A phenylalanine at the end of a helix marks the binding site on this GlcG/HbpS family heme-binding protein from an unclassified Nocardioides. The site is largely helical, with nonpolar side chains interspersed among polar and charged ones. The starting design is a 94-residue minibinder. All structures here are models, and all effects on binding are predicted from them rather than measured.

Target sequence, possibly a single domain of the protein: MRLETAQRLLASVHAAATESSLRVSIVVVDARGIEVASARMDEATWFTLGIARSKARSAVAFGRPSADLGAMREAHPDVWRLADDQLPFEATTLPGGILVHDAEGAVVGAIGVSGAAPEEDVRVAQGAVSDLAAGHDSDVPSRGTGL

Starting binder: GEEEKREIVERLVRIFERVFRRISSREIRQGLAIDLVRLYFAVQSATLEEAEELEREVREAAERFLREAAPLDPEEIERRAEEFERAVAELAAR

Predicted structure:
Amino acid sequence: MRLETAQRLLASVHAAATESSLRVSIVVVDARGIEVASARMDEATWFTLGIARSKARSAVAFGRPSADLGAMREAHPDVWRLADDQLPFEATTLPGGILVHDAEGAVVGAIGVSGAAPEEDVRVAQGAVSDLAAGHDSDVPSRGTGL
Amino acid sequence: GEEEKREIVERLVRIFERVFRRISSREIRQGLAIDLVRLYFAVQSATLEEAEELEREVREAAERFLREAAPLDPEEIERRAEEFERAVAELAAR
Repeated sequence: MRLETAQRLLASVHAAATESSLRVSIVVVDARGIEVASARMDEATWFTLGIARSKARSAVAFGRPSADLGAMREAHPDVWRLADDQLPFEATTLPGGILVHDAEGAVVGAIGVSGAAPEEDVRVAQGAVSDLAAGHDSDVPSRGTGL
Repeated sequence: GEEEKREIVERLVRIFERVFRRISSREIRQGLAIDLVRLYFAVQSATLEEAEELEREVREAAERFLREAAPLDPEEIERRAEEFERAVAELAAR
């Protein structure tokens, strides 16, 4: 995860959240779970930054969206109970942690979003990842109004 | 299918409970916790035969570690536990 990529992800979530009148915190980590960049939108609740960090770290640690850990915990609560006690970071089963892949499909990190409803957190996070992928395919400036 | 996989996961949990009681190294326990969650997802995505083989390999490695660690000093236990965690991490990545 390069810093420039993390900054683009932050900007994309910020824009989408602003458009939808959401107040969120955003954390971007590399493939090792090391924080590359973070932001707390104005008036986002103070604890949302920590939760966003947990979502991002959980996604990279286990190689899947943080939402998948929720399904695991429901199906096998003993797996989560045993693992959670030992983890080297504060993990979460909450939705809103999304993997980031490079153009070759390798995991390069994750983004975590917190502060809105779970489905909105996921929507803006996934939208940023999708926007990033579109930017990789085409770096062509768009100036058209389309009208 | 689903019931048999649930039983496999339950056996893996019991194995890890026994292993965690023998390992004092925080770093190694942390690696094993990540491995357990990854093993869960590996079992879910595998065929039943593949999941049974995966569980057998983990169980055999864990039983070897537990047997060999019993008479050892803490430092030697730590070295064996590190080898065990590496083996489990490789199995979890399949």

The binder's first helix lies along target His76, Asp78, Val79 and Leu82. Its second helix spans the site from Gln86 and Pro88, past Phe62, to Arg64, Asp68, Leu69 and Met72. Each variant is made from and compared with the parent sequence, the best design up to that point.

Q30E/F41Y is predicted to be deleterious. Binder Glu30 keeps the glutamine's contact with target Pro88. At the other end of the second helix, Tyr41 retains the phenylalanine's contacts with target Arg64, Leu69 and Met72 and forms a hydrogen bond with the Asp68 backbone. That bond does not rescue the variant, although neither edit can be blamed individually.

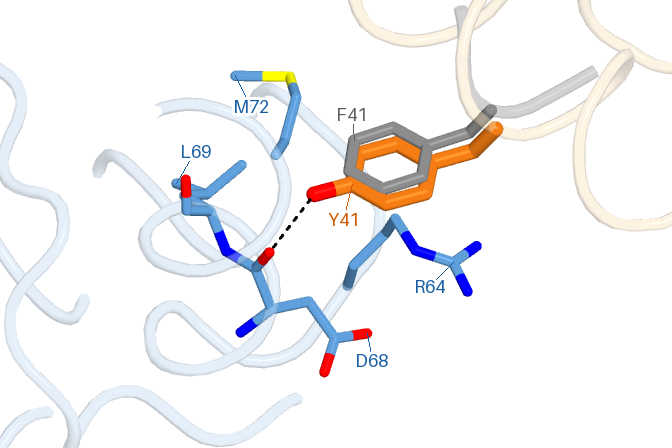
F41Y beside target Arg64, Asp68, Leu69 and Met72, with the old side chain in gray, the new one in orange and target residues in blue. Dashes in these pictures mark polar contacts in a single prediction; the discussion ignores those that don't recur across predictions.

L36I leaves predicted binding unchanged. Either isomer at this second-helix position touches target Leu82, suggesting that the shift in branching is tolerated. The parent sequence is retained.

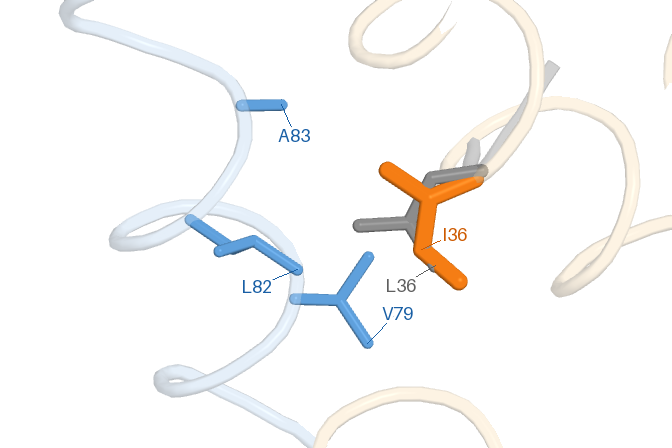
L36I beside target Val79, Leu82 and Ala83.

R29Q/R38N is predicted to be neutral. In the parent sequence, Arg29 hydrogen-bonds to target Gln86, while Arg38 bonds to the Ala61 backbone and rests against Phe62. The shorter amides hardly reach the target, so these arginine interactions appear dispensable.

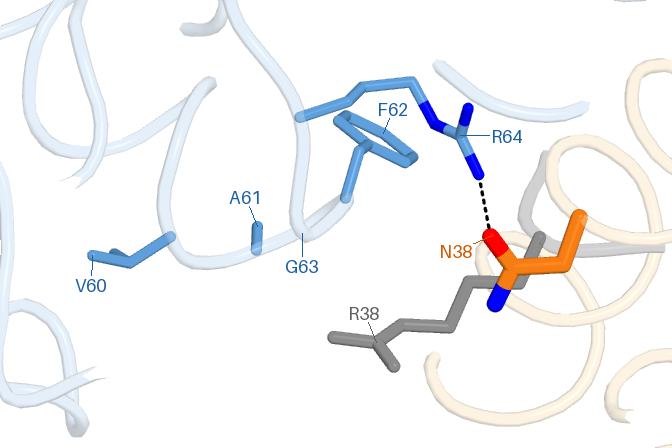
R38N beside the target stretch from Val60 to Arg64.

I34D ranks far worse. Ile34, midway along the second helix, lies against target Phe62 and Pro88, whereas aspartate only grazes Ala61 and Phe62. Replacing nonpolar contact with a short, charged side chain is the likely cost, and a new hydrogen bond from binder Gln30 to the Gln86 backbone does not offset it.

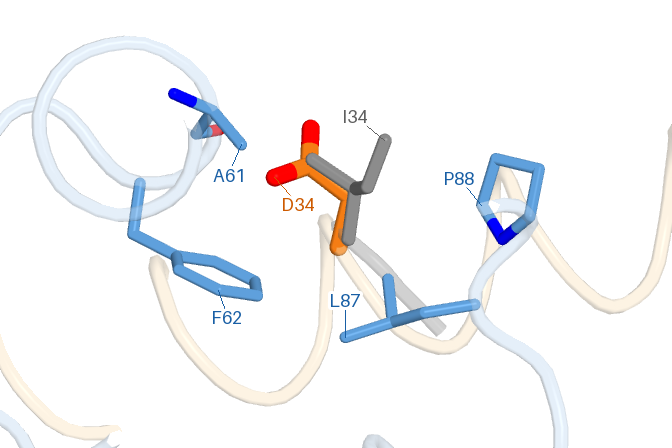
I34D beside target Ala61, Phe62, Leu87 and Pro88.

With I34Y, the ranking stays about the same. The ring keeps the isoleucine's partners and adds target Ala61, Leu87 and Phe89, while binder Arg38 loses contact with Phe62. There is evidently room for tyrosine, but wider contact brings no predicted gain.

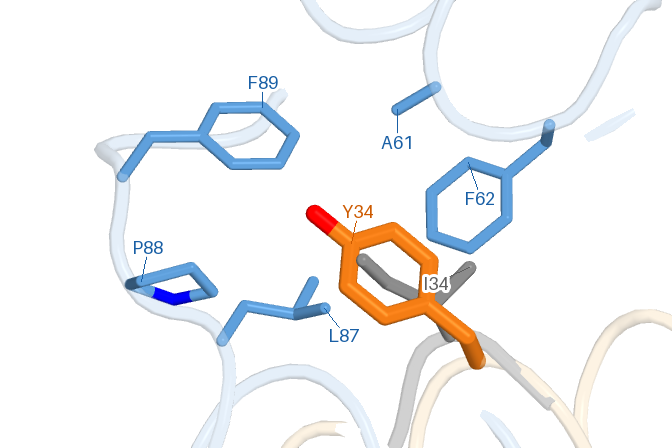
I34Y beside target Ala61, Phe62, Leu87, Pro88 and Phe89.

F41M is strongly disfavored by the calculation. Methionine reaches the same target residues as phenylalanine (Arg64, Asp68, Leu69 and Met72), and binder Ile34 loses Pro88. The contacts alone hardly explain so large an effect; a flat, rigid ring may fill this spot better than a flexible chain.

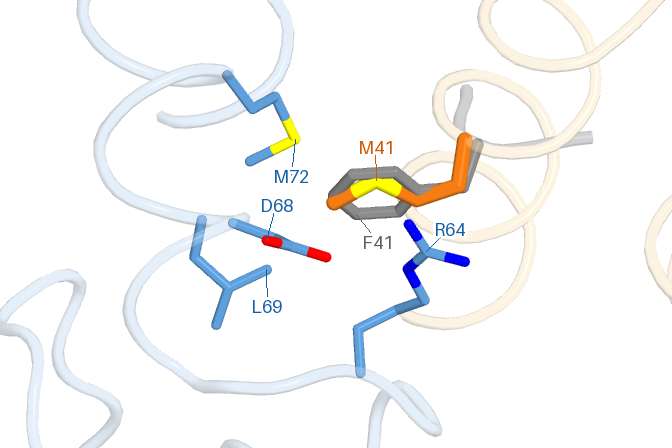
F41M beside target Arg64, Asp68, Leu69 and Met72.

Predicted binding is sharply reduced by E17L/Y40L. On the first helix, Leu17 still touches target Leu82 but cannot form the glutamate's salt bridge with Arg81. On the second, Leu40 keeps Met72 and Val79 but lacks the tyrosine's contact with His76. Binder Ile34 also shifts from Phe62 and Pro88 to Leu87. Either edit, or both, could be responsible.

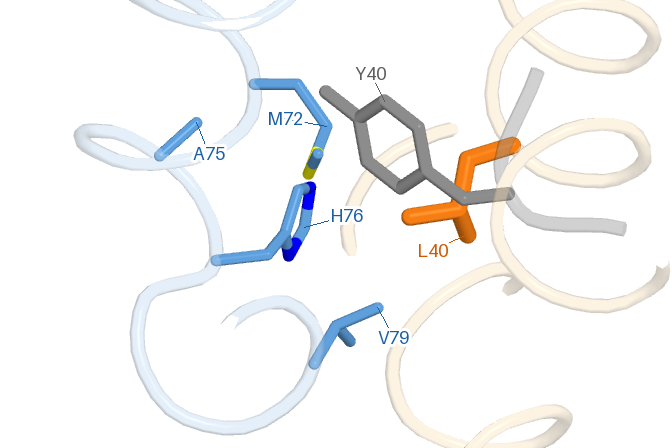
Y40L beside target Met72, Ala75, His76 and Val79.

F20M/I34W is predicted to bind much worse. Phe20 on the first helix spans target Leu82 and Gln86, whereas methionine touches only Leu82. Trp34 keeps Phe62 and Pro88 and hydrogen-bonds to the Ala61 backbone, while binder Arg38 loses its own bond there. The indole may be too bulky, but its effect is not separated from that of Met20.

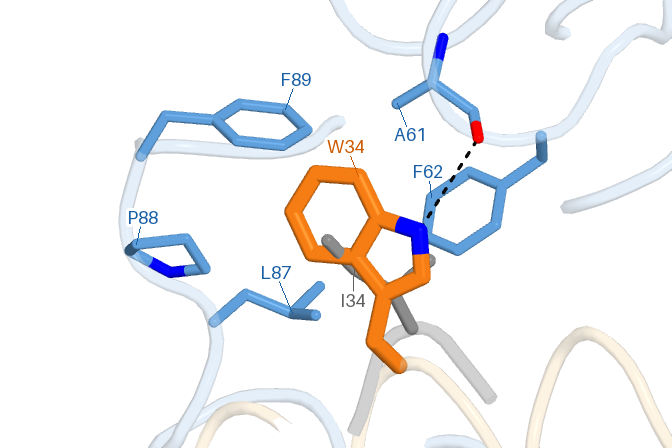
I34W beside target Ala61, Phe62, Leu87, Pro88 and Phe89.

Q30A is predicted to be beneficial and becomes the parent sequence. Alanine preserves the glutamine's contact with target Pro88, although binder Ile34 loses that partner. No new contact explains the gain. A methyl group may suit the nonpolar proline ring better than a long polar side chain does, and alanine also favors helix formation.

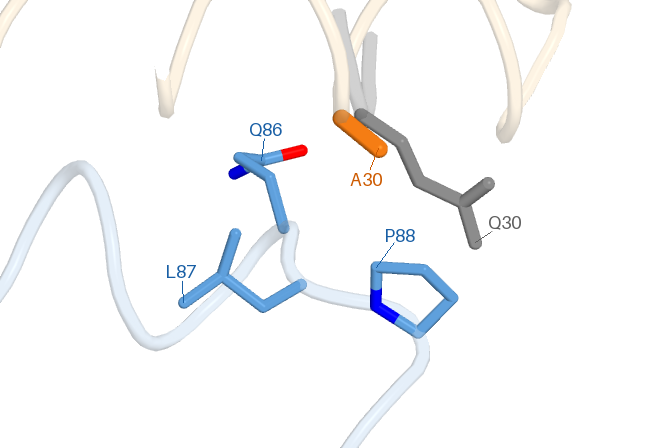
Q30A beside target Gln86, Leu87 and Pro88.

F20L/A33G ranks better, and both edits join Q30A in the parent sequence. Leu20 maintains the phenylalanine's contacts with target Leu82 and Gln86. On the second helix, Ala33 rests against Ala83 and Gln86, whereas glycine makes only marginal contact. Less bulk may let the helices settle more comfortably on the target, but the credit cannot be assigned to either edit.

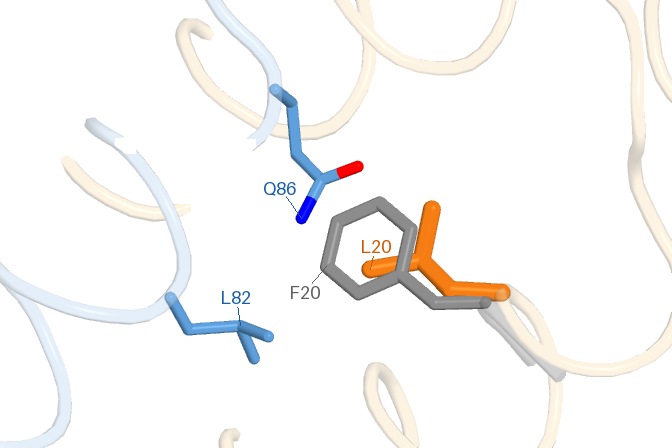
F20L beside target Leu82 and Gln86.

The calculation disfavors G33V. Unlike glycine, valine presses against target Leu82, Ala83, Gln86 and Leu87, but binder Leu20 loses both Leu82 and Gln86. The branched side chain plausibly acts as a wedge where the helix needs to approach closely.

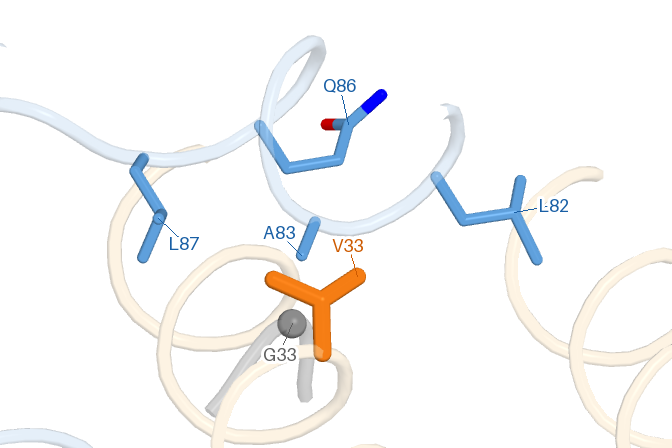
G33V beside target Leu82, Ala83, Gln86 and Leu87.

For R38L, predicted binding is essentially unchanged, and the parent sequence stands. Leucine keeps the contact with target Phe62 and gives up the hydrogen bond to the Ala61 backbone. As with Asn38, that bond seems to contribute little.

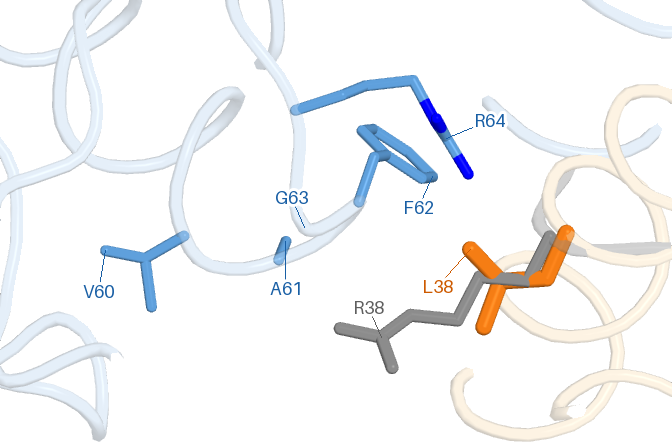
R38L beside the target stretch from Val60 to Arg64.

R6Q/Y40H is predicted to bind worse. Gln6, early in the first helix, touches target His76 as arginine does, and His40 keeps the tyrosine's present partners, Met72 and His76. The contacts do not explain the decline, which could reflect the smaller, more polar ring or the lost charge.

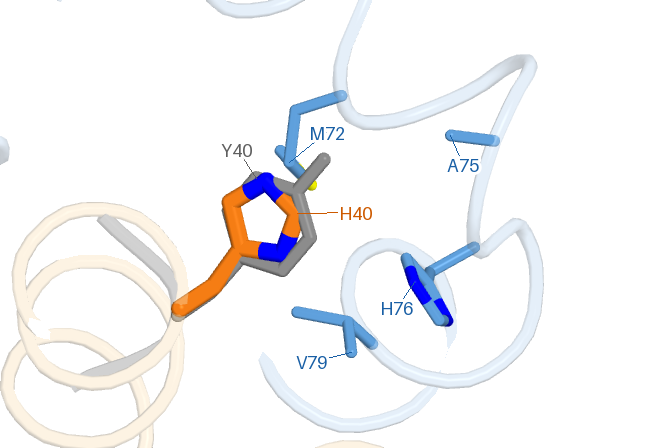
Y40H beside target Met72, Ala75, His76 and Val79.

R26M/F41W ranks below the parent sequence. Position 26, near the start of the second helix, only brushes target Gln86 with either side chain. Trp41 keeps Arg64, Asp68 and Leu69 but trades Met72 for Phe62. The larger ring may fit less well, though a cost from Met26 cannot be excluded.

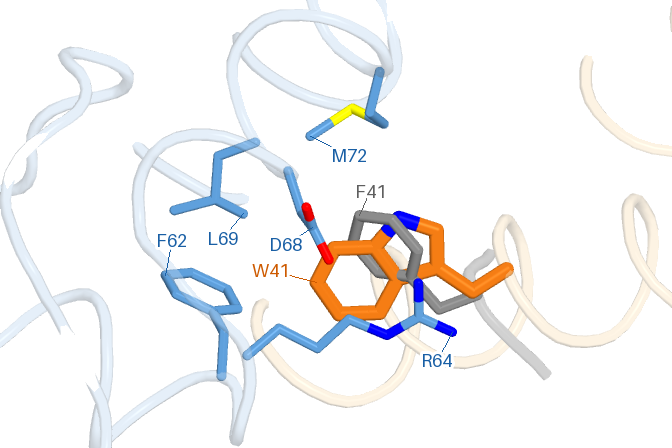
F41W beside target Phe62, Arg64, Asp68, Leu69 and Met72.

F16L/I34M has a neutral predicted effect and is not carried forward. First-helix position 16 scarcely reaches target Leu82 before or after. Met34 touches Ala61 in place of the isoleucine's present partners, Phe62 and Leu87, while binder Tyr40 regains Val79. Position 34 thus seems to accept more than one largely nonpolar shape.

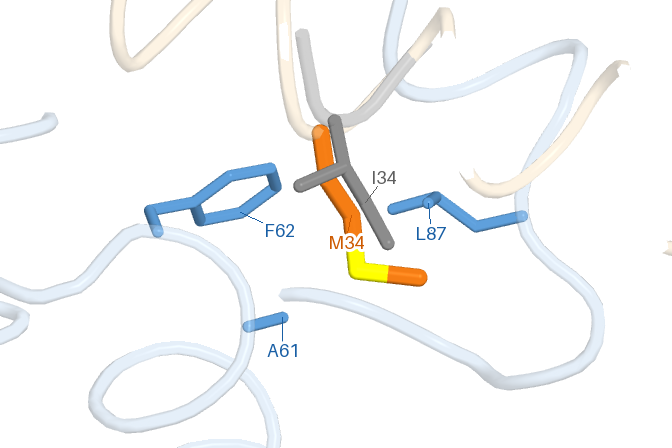
I34M beside target Ala61, Phe62 and Leu87.

R26N reduces predicted binding. Both side chains make only glancing contact with target Gln86, so the interface offers no direct explanation. Asparagine's low helix propensity or the loss of positive charge may matter, and the latter would also apply to Met26.

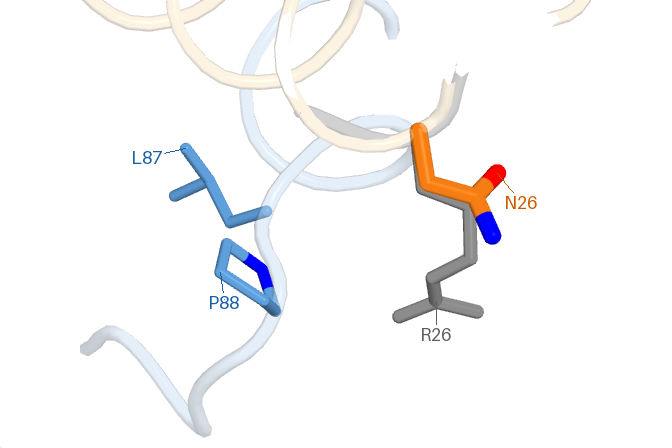
R26N beside target Leu87 and Pro88.

L20Q is predicted to be deleterious. Glutamine largely withdraws from target Leu82 and Gln86, both of which leucine touches. Binder Val13 also loses Val79, and Ala30 shifts from Pro88 to Gln86. A polar amide is probably a poor match for the nonpolar surface of Leu82.

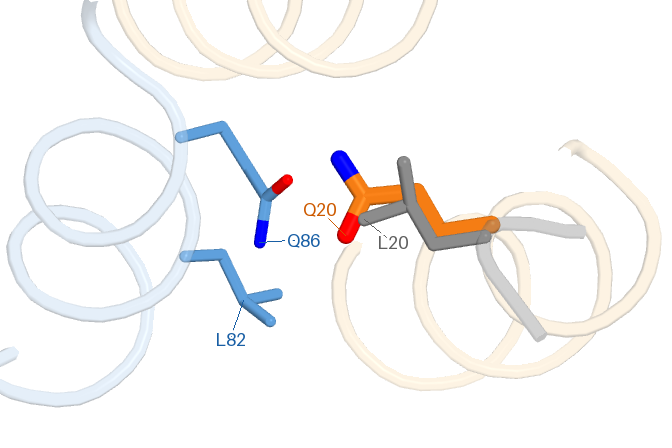
L20Q beside target Leu82 and Gln86.

R6E/L36R ranks much worse. In the parent sequence, Arg6 meets target His76, and Leu36 lies against Val79 and Leu82. The variant cannot be placed reliably on the target, so its contacts are unknown. A charge forced against those nonpolar residues is a plausible cause, but the charge reversal at position 6 may also contribute.

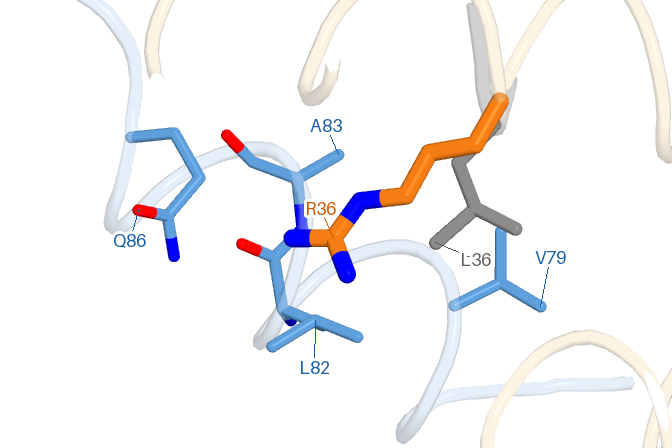
L36R beside target Val79, Leu82, Ala83 and Gln86, with the variant overlaid on the pose of the parent sequence.

The best design overall is F20L/Q30A/A33G, which ranks far better than the starting binder and has a confidently predicted interface.

Final binder: GEEEKREIVERLVRIFERVLRRISSREIRAGLGIDLVRLYFAVQSATLEEAEELEREVREAAERFLREAAPLDPEEIERRAEEFERAVAELAAR

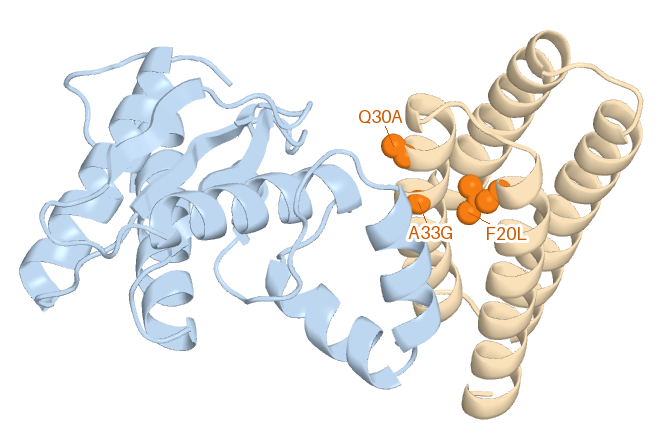
The final complex, with the target in pale blue, the binder in pale orange and side chains that differ from the start as orange spheres.

Against this target, the predictions favor a largely nonpolar binding face with large and small side chains in particular places. Binder Phe41 is preferred against target Arg64, Asp68, Leu69 and Met72, most clearly over methionine. Tyr40 is best retained beside Met72 and His76, although its replacements occur only in paired edits. Leucine at binder position 20 and leucine or isoleucine at 36 suit target Leu82, while isoleucine, tyrosine or methionine serves at 34, near Ala61 and Phe62. Binder Val9, Val13 and Val37 add nonpolar contacts but are untested.

Toward target Ala83, Gln86 and Pro88, the calculation favors small residues, with alanine at binder position 30 and glycine at 33. The hydrogen bonds from binder Arg29 and Arg38 appear optional, whereas Arg26 is worth keeping despite its marginal contact. The predictions argue against aspartate at 34, glutamine at 20, valine at 33 and, less certainly, arginine at 36 or tryptophan at 34 or 41. Additional contacts or hydrogen bonds do not in themselves improve predicted binding.